The target was a bacterial glyoxalase, possibly a single domain of the full protein, and the binder was a nanobody of 120 residues. All structures and outcomes described here were computed rather than measured, with binding predicted from a model's assessment of the interface.

Target sequence: MAITSGLNHLGLAVKDLRQTTKFFTEYLNWEESGFDSSYPRTSVTDGKVRLTLWQTDQQPDLNEFDRRTNVGLHHIAFEVESEQILNETYNLLKDRVRIEFSPELVGSGPRKHMMCYEPGGIRVEFIWQGQ

Starting nanobody sequence: QVQLQESGGGLVQPGGSLRLSCTASESISSLLYMGWYRQISGKERELVARIFSKGGSTDYSDSVKGRFTITRDNTKNTVYLQMNSLKRGDTAVYYCNAVLFSKKRFTDIWGQGTQVTVSS

Folding the sequences together gives this model.
């Protein structure tokens, strides 16, 4: 068995702390805690996964998220419990964030997923296991 | 079971104003969002406006932007739709809607509807 028992949290450097926090809390109904104005940074959770969100420096030469040219995060994926939830999440987000692709099968299925960009440009996937 | 109580419909002349209210039977902070849809005779029910419980962001259909304003009062578990500069095309049944995510599913809750008639 593995020595580790799970992911405790994931820390993300984010371009716009307040907009990324709003994406998780307002649109996905996550809870925020631990806002610290000195960094600034905050924490968000859906009760199973905890993200810490850390505001990047505000400067013109900030490196944007880019999965192909920046070593680091390629995407993050969150599971949803049903096809209905996947479709409703898409409908909620489609007019608020950039969509990379709408709900579709993973390969021949039965899994389905979608991909969007949170307001700061990090790729976020929602995936249903097809049960 | 969350229940919705609507009020404020009626007859108004073009250019007039009405305010709709919708009160939820439990705290609106436990909902994802509340708002209104309308059904114009012979058409599908369409979104008019909604307001998210966390953060208070709003969505409006293009046909009402600048004329309608949705607000909320968490202490009264109530959302309001202020409808100004009403046009004959705004005549419809207006349905309060609340959406919650509970028990691993989205649930739509609907009011009974209130008639708004814009007529000279």
């Amino acid at each position: 068995m593995a020595i580790t028992s799970g992911l405790n949290h994931l820390g993300l450097a984010v371009k716009d702390l307040r907009q990324t926090t709003k994406f998780f809390t307002e649109y996905l109904n996550w809870e925020e805690s631990g806002f610290d104005s000195s960094y600034p940074r905050t924490s968000v959770t859906d009760g199973k996964v905890r993200l810490t969100l850390w505001q990047t420096d505000q400067q013109p030469d900030l490196n944007e998220f880019d999965r192909r040219t920046n070593v680091g995060l390629h995407h993050i994926a969150f599971e949803v419990e049903s096809e209905q939830i996947l479709n409703e999440t898409y409908n909620l987000l489609k007019d608020r964030v950039r969509i990379e692709f709408s709900p579709e099968l993973v390969g021949s299925g039965p899994r389905k997923h979608m991909m969007c960009y949170e307001p700061g440009g990090i790729r976020v996937e929602f995936i249903w296991q097809g049960q | 079971q969350v229940q919705l109580q609507e009020s404020g419909g009626g007859l108004v002349q073009p250019g007039g104003s009405l305010r709709l209210s919708c009160t939820a039977s439990e705290s609106i902070s436990s909902l994802l969002y509340m708002g209104w849809y309308r059904q114009i005779s012979g058409k599908e029910r369409e979104l008019v406006a909604r307001i998210f419980s966390k953060g208070g962001s709003t969505d409006y259909s293009d046909s009402v932007k600048g004329r309608f304003t949705i607000t909320r009062d968490n202490t009264k578990n109530t959302v309001y739709l202020q409808m100004n500069s009403l046009k004959r095309g705004d005549t419809a049944v207006y349905y309060c809607n609340a959406v919650l995510f509970s028990k691993k599913r989205f649930t739509d809750i609907w009011g009974q509807g209130t008639q708004v008639t814009v007529s000279s």

Numbering is sequential along each chain and follows no antibody scheme. The site spanned two stretches of the target. One ran from the helical residues Lys22, Thr25, Glu26 and Tyr27 through a loop (Asn29, Trp30) to the strand residue Glu31. The other began in a loop (Glu81, Ser82), continued along a helix (Gln84, Ile85, Glu88, Thr89, Leu92) and ended at the loop residue Arg96. Each variant was made from, and compared with, the best design so far, termed the reference.

The predicted verdict on L32P with D59S was greatly reduced binding. In the starting nanobody, Leu32 of CDR1 rested against the target's Asn29, and Asp59 of CDR2 formed a salt bridge with its Arg96. The variant could not be placed reliably on the target. Proline restricts the backbone and serine cannot supply a negative charge, so either mutation could have been responsible.

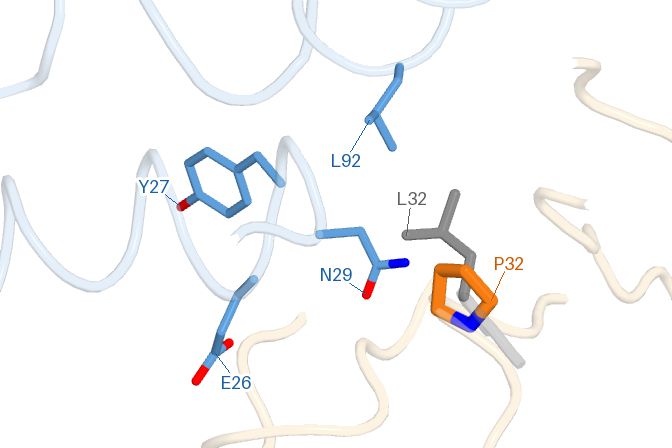
L32P near the target's Glu26, Tyr27, Asn29 and Leu92, with the old side chain in gray, the new one in orange and target residues in blue. Dashes in these pictures mark polar contacts in a single prediction; the text goes by what most predictions agree on, which may be fewer bonds.

With F101L and K104Q, both in CDR3, predicted binding improved, and this variant became the reference. Phe101 had lain against the target's Ile85, whereas the smaller Leu101 met Asn29. Lys104 had packed against the target's Glu81, while Gln104 hydrogen-bonded through its backbone to Ser82. The loop may have settled more comfortably against the site, although the contributions of the two mutations could not be separated.

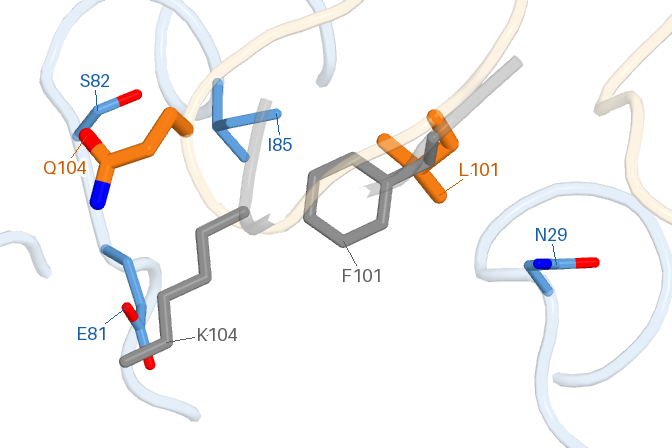
F101L and K104Q with the target's Asn29, Glu81, Ser82 and Ile85.

The G55Y variant looked, in the model, like neither a better nor a worse binder and was not retained. Gly55 of CDR2 had only grazed the target's Glu26. The tyrosine packed against Thr25 and Glu26, hydrogen-bonded through its backbone to Glu26, and bonded to the backbone of the target's Glu32. The nanobody's Phe52, Ser57 and Asp59 also gained packing, but Phe52 lost contact with Arg96, and Lys54 lost both its packing on Glu26 and its hydrogen bond to Asn29. Gains and losses appear to have cancelled.

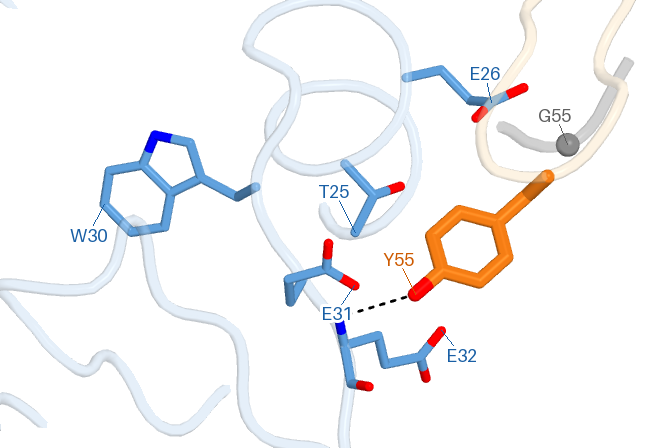
G55Y with the target's Thr25, Glu26, Trp30, Glu31 and Glu32.

In silico, the affinity of K103R was about on par with the reference, which was kept. Lys103 of CDR3 already lay against the target's Glu81, and arginine preserved that contact while adding a salt bridge. Exposed ion pairs often contribute little because they must compete with water, which may have been the case here.

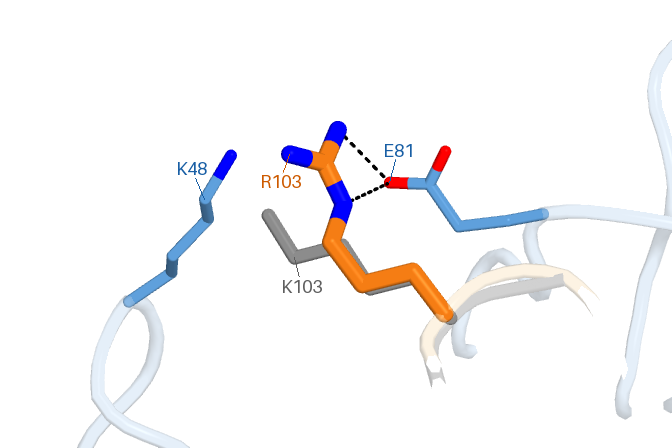
K103R with the target's Lys48 and Glu81.

Predicted binding with L32W, S57W and R105M worsened sharply, and no dependable complex emerged. In the reference, Leu32 touched the target's Asn29, Ser57 of CDR2 hydrogen-bonded to Lys22 and Glu26, and Arg105 of CDR3 only brushed Ser82, Gln84 and Ile85. Two tryptophans may have crowded the interface, particularly where one replaced a small hydroxyl-bearing residue, but no single mutation could be blamed.

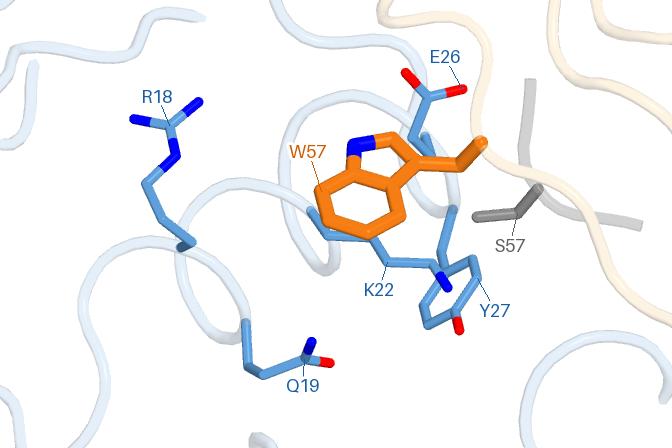
S57W with the target's Arg18, Gln19, Lys22, Glu26 and Tyr27.

For S57N with S102D, the computed verdict was much weaker binding, and the binding mode was uncertain. Asparagine can form hydrogen bonds, but its longer side chain may not have reproduced those of Ser57 to the target's Lys22 and Glu26. Ser102 of CDR3 had made only slight contact with the target's Ile85, and aspartate there could have been unwelcome beside a hydrophobic residue in an acidic neighbourhood.

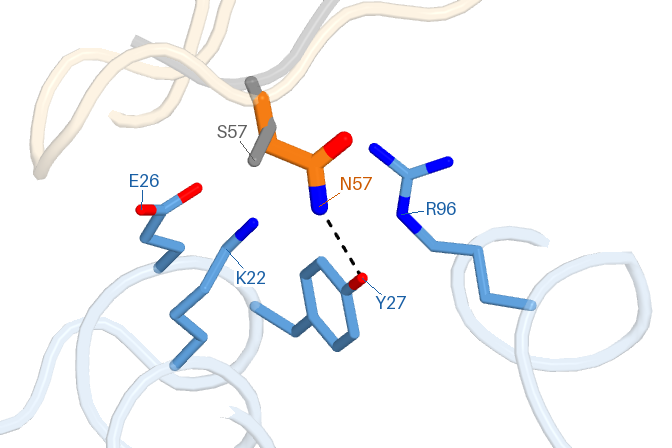
S57N with the target's Lys22, Glu26, Tyr27 and Arg96.

With L32V, G55N and T58P, modelled binding deteriorated markedly, leaving no credible pose. The shorter valine might have weakened the contact of Leu32 with the target's Asn29. Gly55 and Thr58 had scarcely met the target, at Glu26 and Arg96 respectively, so their contacts explained little. Proline removes a backbone hydrogen-bond donor and could have distorted CDR2, though it was not tested alone.

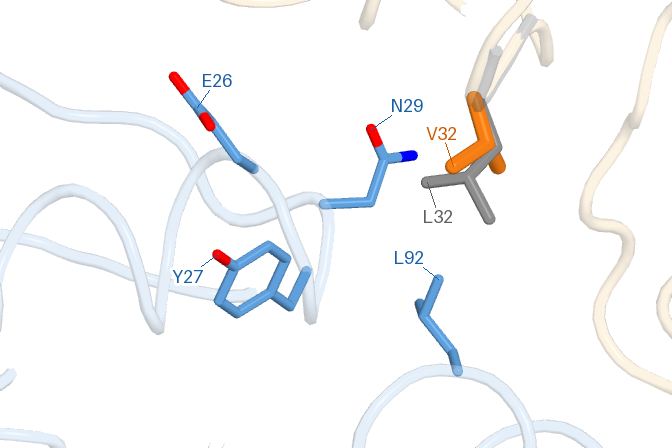
L32V with the target's Glu26, Tyr27, Asn29 and Leu92.

The variant carrying K103S and F106N looked like a far worse binder in the prediction, and its position on the target was unresolved. Lys103 had packed against the target's Glu81, while Phe106 of CDR3 had covered Ile85 and Glu88 and hydrogen-bonded through its backbone to Gln84. Both replacements were small and polar, so lost packing surface was a plausible cause.

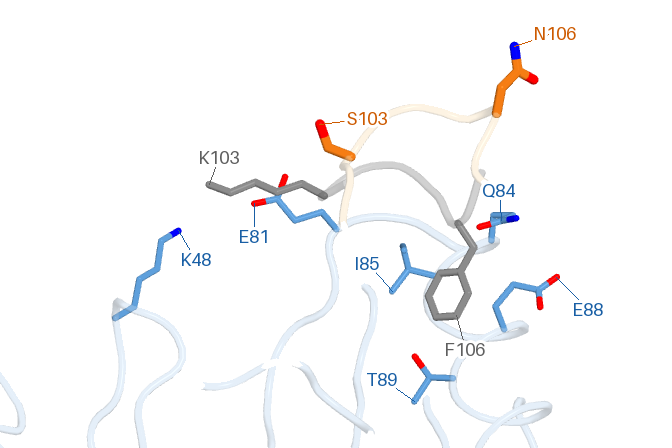
K103S and F106N laid onto the reference pose, with the target's Glu81, Gln84, Ile85, Glu88 and Thr89.

The computed affinity of the L32K, S57I and Q104G variant declined steeply, with no convincing docked arrangement. Lysine placed a charge where Leu32 had met the target's Asn29, and isoleucine removed the hydroxyl of Ser57, which had bonded to Lys22 and Glu26. Glycine could in principle have kept the backbone bond from position 104 to the target's Ser82, but may have loosened the loop. These effects remained confounded.

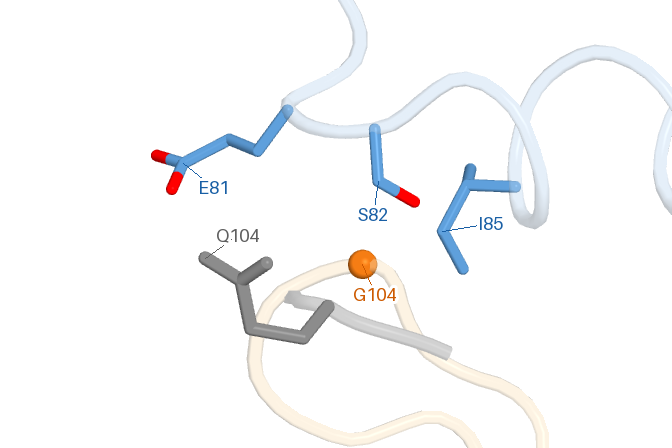
Q104G laid onto the reference pose, with the target's Glu81, Ser82 and Ile85.

Binding with F106W was predicted to improve, and the mutation was carried into a new reference. Tryptophan kept the backbone hydrogen bond to the target's Gln84. Whereas phenylalanine had packed against Ile85 and Glu88, the larger ring lay along Gln84, Glu88 and Leu92. Broader coverage of the helix, reaching the hydrophobic Leu92, probably explained the gain. It came despite the nanobody's Asp108 now sitting near the similarly charged Glu88.

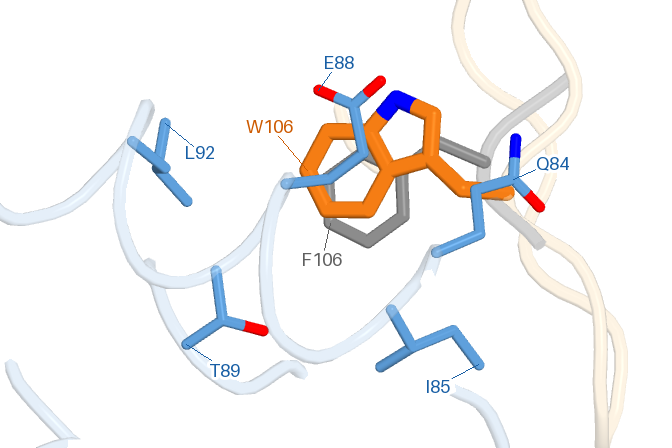
F106W with the target's Gln84, Ile85, Glu88, Thr89 and Leu92.

The modelled verdict on L31F, D59E and D108N was improved binding, and all three entered the reference. Position 31 of CDR1 had no consistent target contact before or after. Glu59 maintained the salt bridge to the target's Arg96, and the neutral Asn108 of CDR3 removed the like-charge approach to Glu88. Elsewhere, Gly55 gained a backbone hydrogen bond to Glu26, while Phe52 lost its packing on Arg96, Lys54 its bond to Asn29 and Ser57 its bond to Lys22. Relief of repulsion was a reasonable explanation, but no variant isolated it.

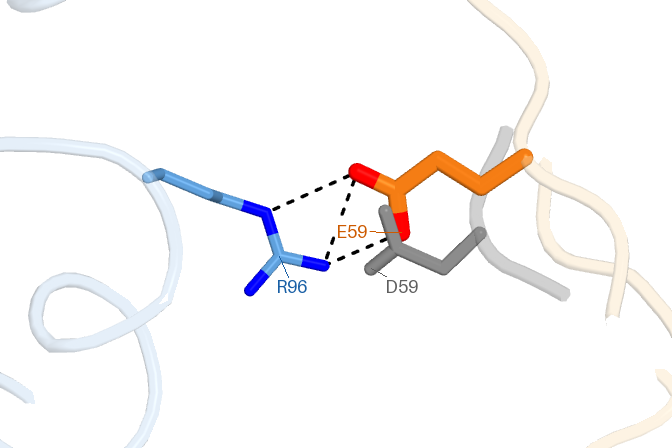
D59E with the target's Arg96.

With G55Y and W106K, predicted binding deteriorated severely, and the complex could not be modelled with confidence. In this reference, Gly55 bonded to the target's Glu26, and Trp106 covered Ile85, Glu88 and Leu92. Since G55Y had been tolerated earlier, replacing the broad ring with a flexible, charged chain was the likelier cause. The background had changed, however, so the tyrosine could not be excluded.

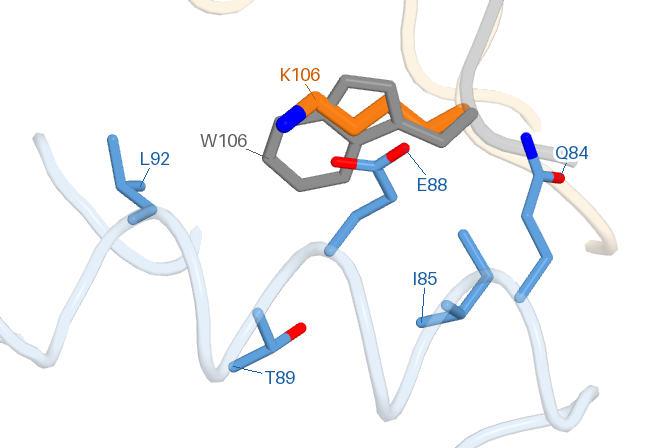
W106K laid onto the reference pose, with the target's Gln84, Ile85, Glu88, Thr89 and Leu92.

The G55S and E59Q variant appeared in the model to be a much poorer binder, without a trustworthy pose. Serine added a side chain where the Gly55 backbone bonded to the target's Glu26, and glutamine kept the size of Glu59 but lacked the charge that paired with Arg96. Together with the earlier D59S variant, this suggested a need for an acid at position 59, although both tests included another mutation.

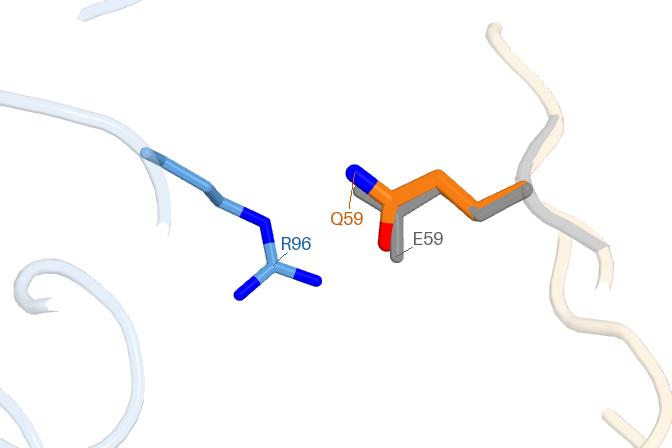
E59Q laid onto the reference pose, with the target's Arg96.

In silico, the affinity of G55A declined relative to the reference. Alanine retained the backbone hydrogen bond to the target's Glu26, but the neighbouring Lys54 no longer packed against that residue. G55Y alone had caused the same loss, so a side chain here may shift the loop. Tyrosine had perhaps compensated with new contacts that a methyl group could not supply.

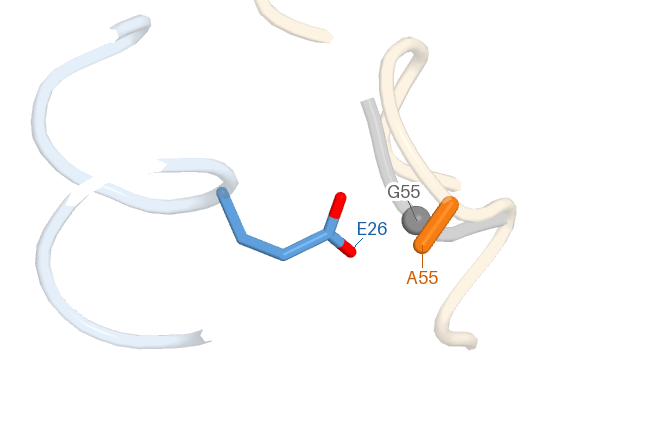
G55A with the target's Glu26.

Predicted binding with F52L worsened greatly, and the nanobody found no well-defined pose. Phe52 of CDR2 had packed against the target's Glu26, Tyr27 and Leu92, linking the two stretches of the site. Leucine is also hydrophobic, so the result pointed to a need for the size or flat shape of the aromatic ring.

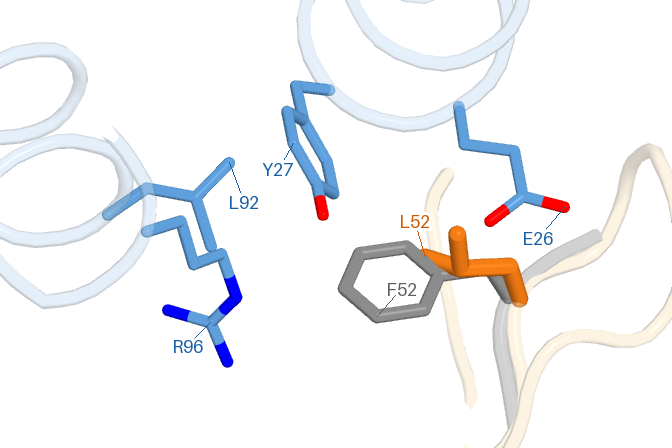
F52L laid onto the reference pose, with the target's Glu26, Tyr27, Leu92 and Arg96.

The computed verdict on K54P was a large loss of binding, with no reliable placement. Lys54 of CDR2 had extended across the target's Thr25, Glu26 and Asn29 and formed a salt bridge with Glu31. Proline offered neither the reach nor the charge and may also have bent the loop, so the result could not be assigned to the salt bridge alone.

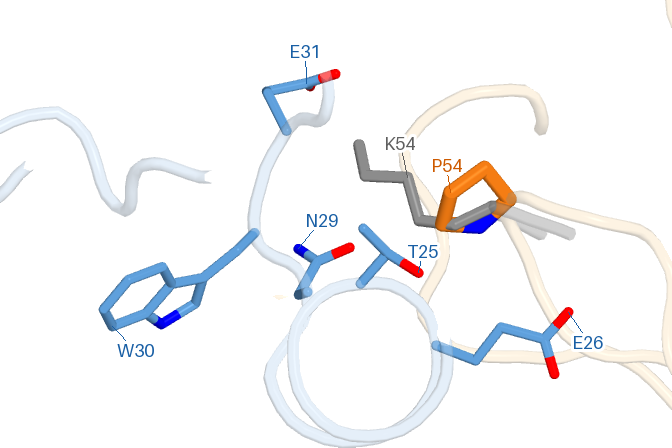
K54P laid onto the reference pose, with the target's Thr25, Glu26, Asn29, Trp30 and Glu31.

With S57E, modelled binding deteriorated, and the reference was retained. Ser57 had hydrogen-bonded to the target's Glu26 through both its backbone and its side chain. Glutamate instead packed against Glu26 and Tyr27 and bonded to Tyr27. Phe52 regained contact with Arg96, but Lys54 lost its packing on Glu26, as did Gln104 on Glu81. Exchanging the serine's bonds for an acid beside another acid was probably unfavourable.

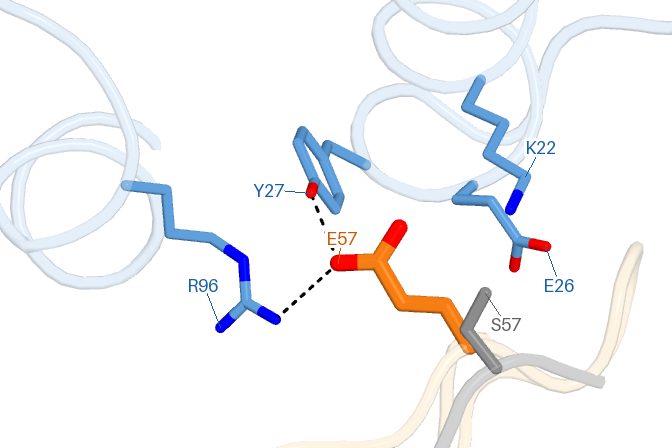
S57E with the target's Lys22, Glu26, Tyr27 and Arg96.

The best design overall carried L31F, D59E, F101L, K104Q, F106W and D108N. It was predicted to bind far better than the starting nanobody, and its interface was modelled with confidence.

Final nanobody sequence: QVQLQESGGGLVQPGGSLRLSCTASESISSFLYMGWYRQISGKERELVARIFSKGGSTEYSDSVKGRFTITRDNTKNTVYLQMNSLKRGDTAVYYCNAVLLSKQRWTNIWGQGTQVTVSS

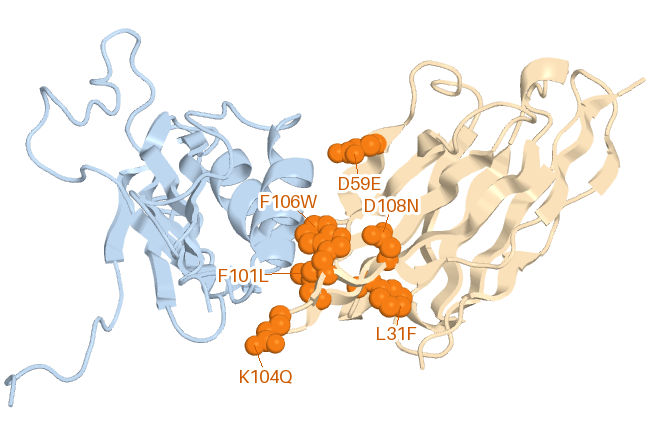
The final complex, with the target in pale blue, the nanobody in pale orange and side chains that differ from the start as orange spheres.

Taken together, the predictions favoured two aromatic anchors on the nanobody: Phe52 against the target's Glu26, Tyr27 and Leu92, and Trp106 along the helix bearing Ile85, Glu88 and Leu92. Around them, the preferred design had a long, basic Lys54 reaching the target's Glu31, an acid at position 59 facing Arg96, and the small Gly55 and Ser57 hydrogen-bonding to Glu26. Leu32 and Leu101 against the target's Asn29, and Gln104 beside Glu81 and Ser82, completed the interface, though none was tested singly. The nanobody's Arg50 remained close to the like-charged Arg96, and changing it was not explored.

The predictions argued against shrinking either anchor, placing proline at position 54, or substituting alanine at 55 or glutamate at 57. On evidence from combined mutations only, they also disfavoured replacing Leu32, neutralising position 59 and leaving an acid near the target's Glu88. Extra contacts at positions 55 and 103 brought no predicted gain in themselves.